Mutations in a nanobody modelled against a Sphingomonas DUF5615 protein

The target was a DUF5615 domain-containing protein from Sphingomonas.

Target sequence: MKLLADQNVHRRVVLRLRDAGYDVEFILETMPGRLDEQILARPDIGELVFITGDKGFGRWIFDLGLPRPLSILYSRLPQPDWADTADRLLRILEEGVAPGQMITITKDGERTKPFPLGASNG

Starting nanobody, numbered sequentially: QVQLQESGGGLVQAGGSLRLSCAASGNILSFAAMGWYRQAPGKERELVASILLNGRTYYADSVKGRFTISRDNAKNTVYLQMNSLKPEDTAVYYCAAAREIWRGGGPVPESDYTYWGQGTQVTVSS

A model of the two together, with the target as the first chain:
């Protein structure tokens, strides 16, 4: 399982996930300054679990049917709460992330919504 | 729209086994959770077992070790294997599905389940 962390993910979150043994590509390191459309245009996007603090990717998948990551982990926790964000992500990853889901992390819990079926097209 | 149809209920002797099936008319991958509830006469409906899309399962304490929930995505079906049945397991068993779920550290709340089957009777005689 490969993870792709959006540029709005705190660097310390990325480092904590890597320390736990996850394969994490950080957009600030590999694709600095690129647009959301460029992330979605990646040939490998369907193999990646995408981690972001930006709700926009959810709207694009649910509303517009654009190419999509394997799943999305969307954190609504504030940026200063990077340690809490890392802990929550590690717990979710250890439990297992099914393909085709958006998991939204909030202070009090998480919400899971499956992607629309039949929207993914190679 | 989406229909859930239970089968496999019936009369069984205490200590026996039954396997309940829940066939869905829609793709079960469109649900974040599916589960089994039961309601005995005069009692509130209670969670028996649930399974999340990621494969994580939850069981009521009263059935742990005796019941197993499983899912077959190719057959679009959820199962409840019920072993070592007791008269206290007598109830109508309902299949339920939730399209979107909330979790705050426990099982999916009953209120998230918006699709329900019509139920199948399980009667365990002593």

All structures and binding outcomes were predicted from models of the complex, and none was measured.

The first candidate, R56E/R99S, scored below the starting design. In CDR2, binder R56 had formed a salt bridge with E95 on a target helix. Glutamate set a like charge beside E95 instead, and binder N54 lost its hydrogen bond to the same residue. Repulsion was the likely cause, since CDR3 position 99 only grazed the target with either side chain.

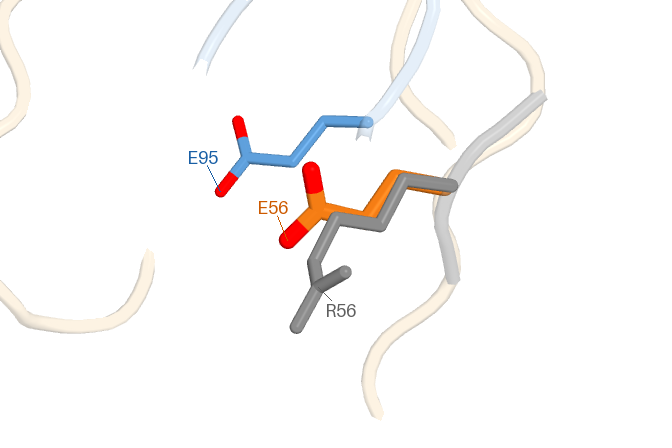
R56E beside target E95, with the old side chain gray, the new one orange and target residues blue. In every panel, a dashed line is a polar contact in that particular model; some don't hold up in repeat predictions, and the text doesn't count them.

L29D/A32F, both in CDR1, scored far below the starting design and gave no reliable binding geometry. Binder L29 had only brushed target P114 and L117, whereas A32 had rested against P114. A phenyl ring may have been too large for the space alanine occupied, although the mutations were not tested separately.

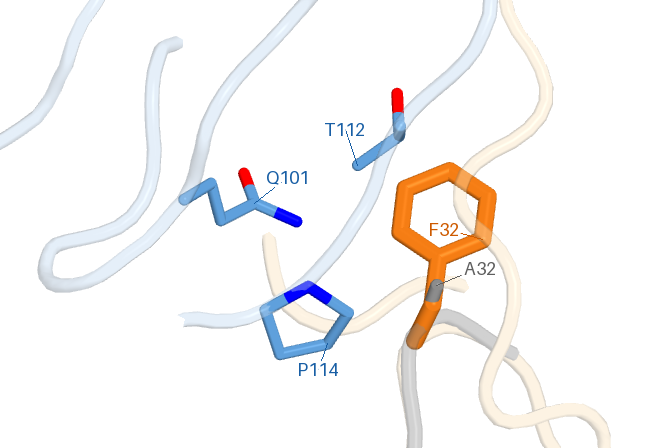
A32F laid onto the earlier design's pose, near target Q101, T112 and P114.

L29I/R103L also scored far below the starting design, and its placement was uncertain. Binder R103, in CDR3, had formed salt bridges with target E95 and E110 and a backbone hydrogen bond with E110. Leucine cannot pair with these acids, which seemed a likelier explanation than the conservative exchange at peripheral position 29.

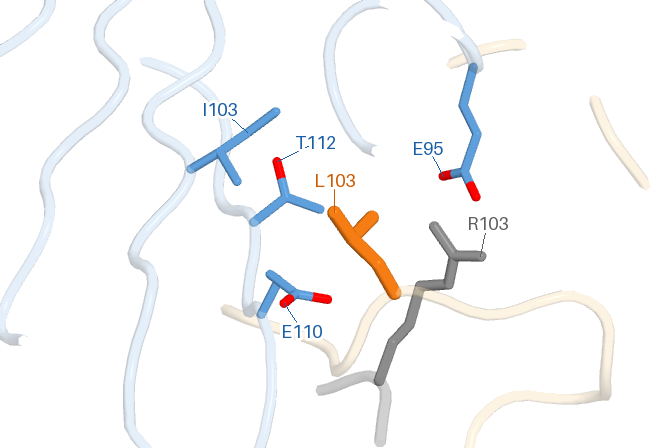
R103L among target E95, I103, E110 and T112.

S30R/A32M/R56K/R103K was predicted to bind far more weakly than the starting design. No dependable complex emerged. Larger side chains replaced the binder's S30 and A32, which had lain against target L117 and P114. The lysines retained positive charge but lacked arginine's broad, hydrogen-bonding guanidinium group. Either crowding or poorer pairing with target E95 and E110 could have contributed.

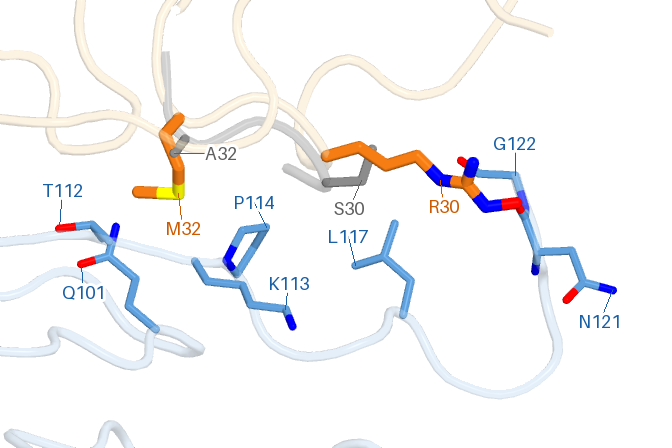
A32M and S30R with target Q101, T112, K113, P114, L117, N121 and G122.

L29R/R56Y/Y58H/G104D scored above the starting design and became the incumbent. Binder Y56 lay against target E95 without the former salt bridge, and N54 gained contact with target G96. A neutral ring was evidently acceptable at position 56. Binder R29 and D104 touched the target only lightly and H58 made no lasting contact, so the gain had no clear single source.

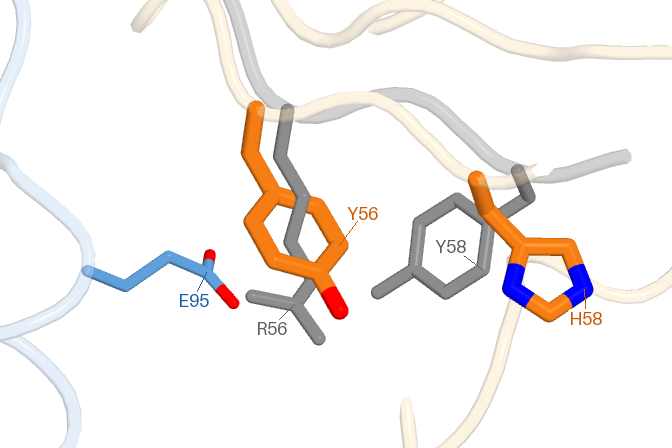
R56Y and Y58H shown with target E95.

R29D/N54S was predicted to bind more tightly still and replaced the incumbent. In CDR2, N54 had hydrogen-bonded to target E95 and the G96 backbone. The shorter serine bonded to the E95 backbone and sat against G96 and V97, perhaps fitting that loop more closely. Binder D29 skimmed target P116 and L117, while N27 lost contact with L117 and R103 came near the like-charged target R91. Aspartate at 29 was thus tolerable, strengthening the suspicion that A32F had caused the earlier loss.

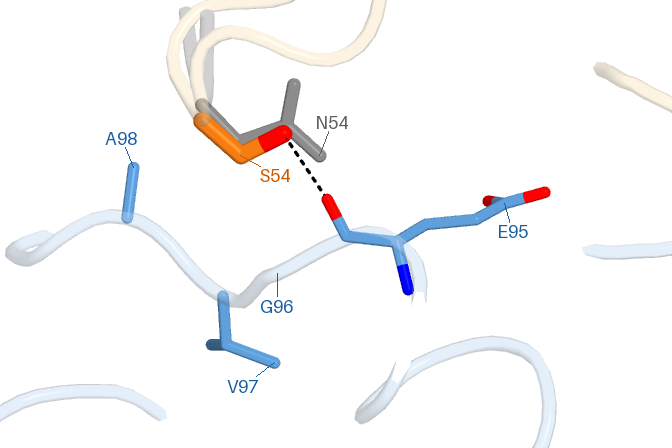
N54S alongside target E95, G96, V97 and A98.

D104N/D112E, both in CDR3, scored above the incumbent and was carried forward. Binder D112 had made no persistent contact, but the longer glutamate reached R111 on a target strand and formed a salt bridge, while binder W102 lost contact with R111. Binder N104 still only brushed target D108 and G109, now without a negative charge near D108. Both mutations plausibly improved the match of charges.

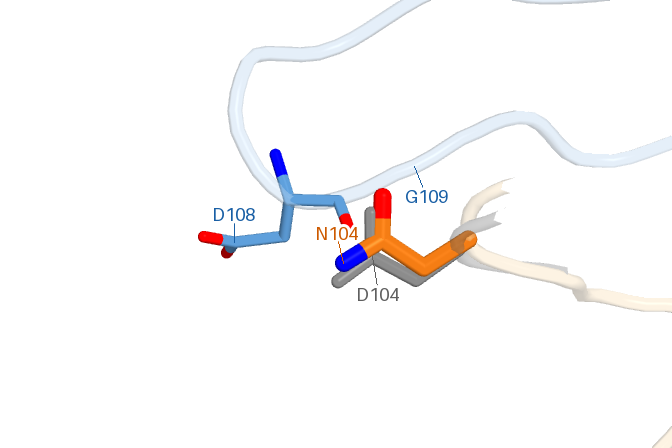
D104N near target D108 and G109.

A32H/S54R/I101G/W102K scored far below the incumbent. Binder G101 kept the backbone hydrogen bond to target T112 but lost isoleucine's side-chain packing, and K102 gave up the tryptophan's hold on target D108 and G109. Binder H32 still met T112, while R54 left target G96 and V97 for A98. The nanobody shifted, separating its Y56 from target E95. Backbone pairing alone was apparently insufficient to preserve the fit.

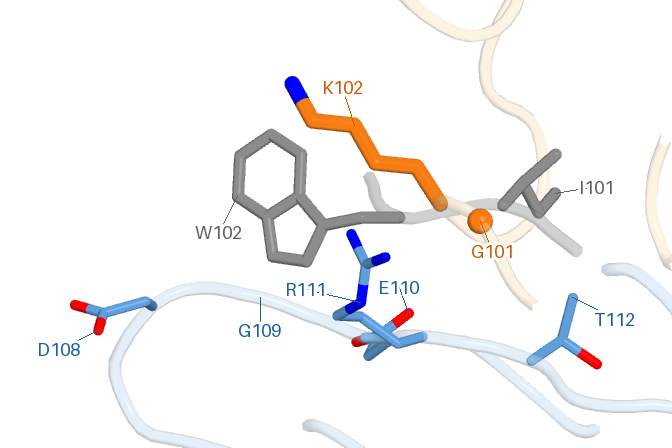
I101G and W102K with target D108, G109, E110, R111 and T112.

D29L/I101V/R103I/N104D likewise fell far below the incumbent, with no trustworthy placement on the target. Isoleucine at binder position 103 could not form salt bridges with target E95 and E110, and valine at 101 offered less surface to T112. The other mutations restored residues present in earlier well-defined complexes, making the loss of arginine the leading suspect.

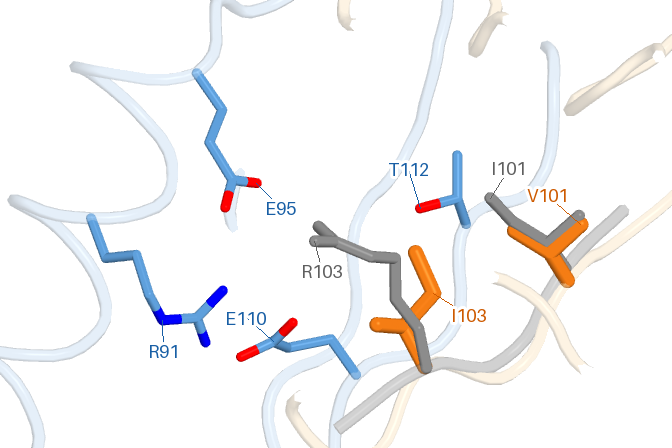
R103I and I101V among target R91, E95, E110 and T112.

D29A/I101Y/N104S/E112Y was predicted to bind far more weakly than the incumbent. Binder Y101 kept its contacts with target T112 and added a hydrogen bond, W102 gained contact with target E110 and R111, and S104 remained peripheral. However, Y112 lost the salt bridge to R111, and A29 no longer reached target L117. These losses may have outweighed the additions, though the contacts did not fully explain so large a drop.

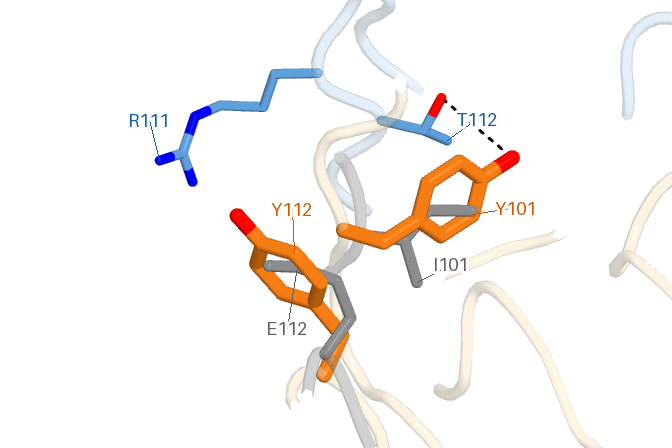
I101Y and E112Y near target R111 and T112.

E100Q/W102N also scored far below the incumbent. Binder E100, in CDR3, had lain against target R111 and K113, forming a salt bridge with R111. Neutral glutamine made only glancing contacts, and the bridge from binder E112 disappeared too. Binder N102 met R111 instead of D108 and G109. Both the lost charge pairing and the missing indole ring probably mattered.

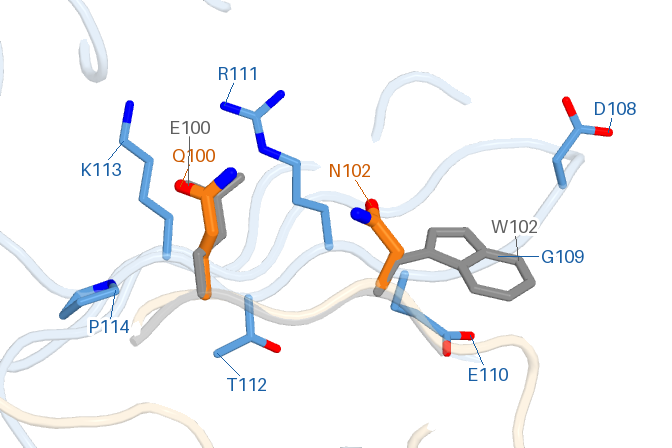
E100Q and W102N along target D108 through P114.

For E100D/W102R/R103Y/G105Q, predicted binding was again far weaker than the incumbent's. The nanobody adopted a different orientation. Its D100 retained a salt bridge to target R111, but R102 brought a like charge near that residue, and Q105 made no stable contact. Binder Y103 kept the backbone bond to target E110 and bonded to the backbones of G96 and A98, yet lost the salt bridges to E95 and E110. The new contacts apparently could not offset the poorer charge match.

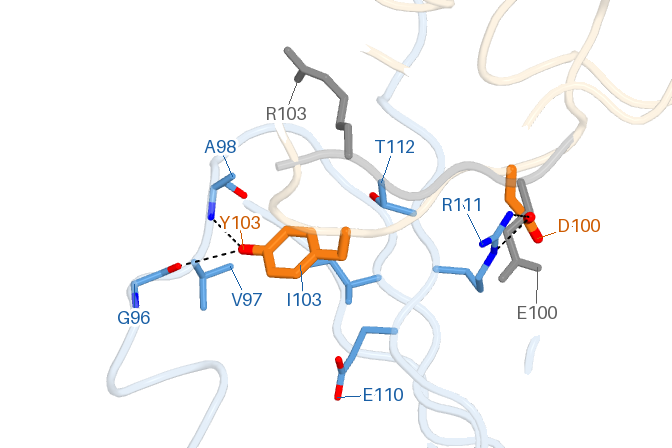
R103Y and E100D, with the old binder laid onto the new pose, near target G96, V97, A98, I103, E110, R111 and T112.

D29E/G105S scored about level with the incumbent, which was retained. Binder E29 traded aspartate's contact with target L117 for light touches from P114 to L117. In CDR3, S105 settled against target R91, which glycine had only grazed. Neither formed a salt bridge or hydrogen bond with the target, consistent with tolerant positions at the rim.

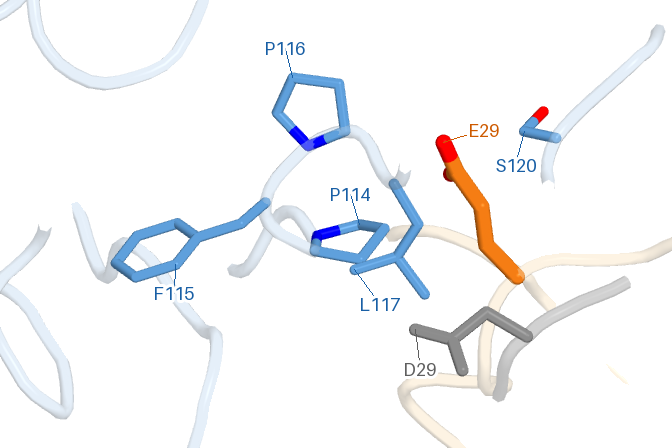
D29E beside target P114, F115, P116, L117 and S120.

R99Q/G105A also left predicted binding essentially unchanged and was not adopted. Binder Q99 skimmed target T112 and P114 as arginine had, suggesting that the charge was dispensable. Binder A105, like serine before it, leaned on target R91 without evident benefit.

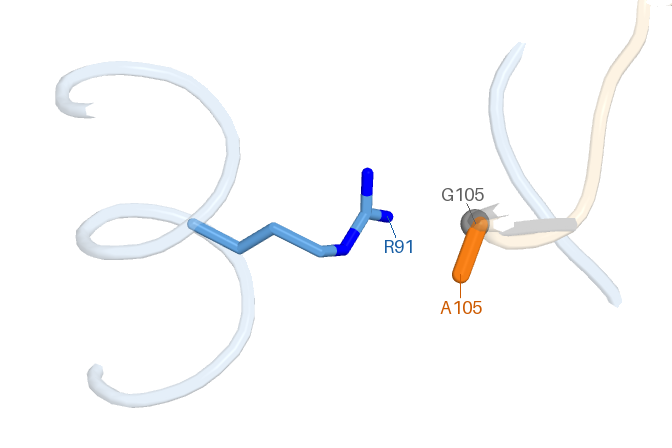
G105A next to target R91.

Y56F/R103G scored far below the incumbent and could not be placed with confidence. Phenylalanine removed only the hydroxyl from the binder ring that had rested on target E95, whereas glycine removed the whole side chain bridging E95 and E110. The latter was the more probable cause, in keeping with every other candidate that replaced binder R103.

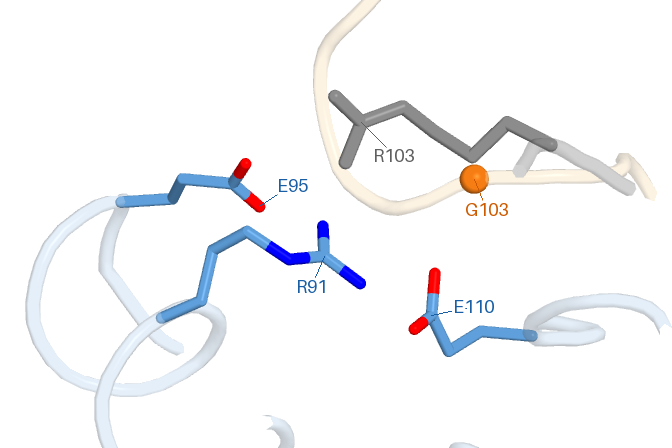
R103G with target R91, E95 and E110.

The best design overall was the incumbent established by D104N/D112E. It carried L29D/N54S/R56Y/Y58H/G104N/D112E relative to the start and was predicted to bind far more tightly, with a confidently modelled interface.

Its sequence was: QVQLQESGGGLVQAGGSLRLSCAASGNIDSFAAMGWYRQAPGKERELVASILLSGYTHYADSVKGRFTISRDNAKNTVYLQMNSLKPEDTAVYYCAAAREIWRNGGPVPESEYTYWGQGTQVTVSS

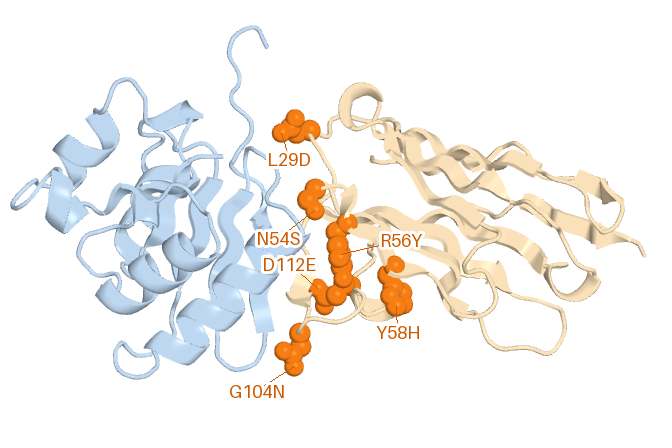
The whole final complex, with the target pale blue, the binder pale orange and side chains that differ from the start as orange spheres.

The predictions favored a nanobody whose CDR3 paired with the backbone of the target's E110–T112 strand and matched the surrounding charges. This meant arginine at binder position 103 for target E95 and E110, and glutamates at 100 and 112 for target R111. It also meant isoleucine at 101 against target T112 and tryptophan at 102 over D108 and G109. Elsewhere, the favored binder had a small residue at 32, serine at 54 against target G96 and V97, and tyrosine at 56 against E95. Binder positions 29, 99 and 105 appeared more permissive.

Because mutations always came in groups, these individual preferences remained inferences. The predictions disfavored an acid at binder position 56, bulk at 32, loss of negative charge at 100 or 112, and every tested replacement of W102 or R103, including lysine.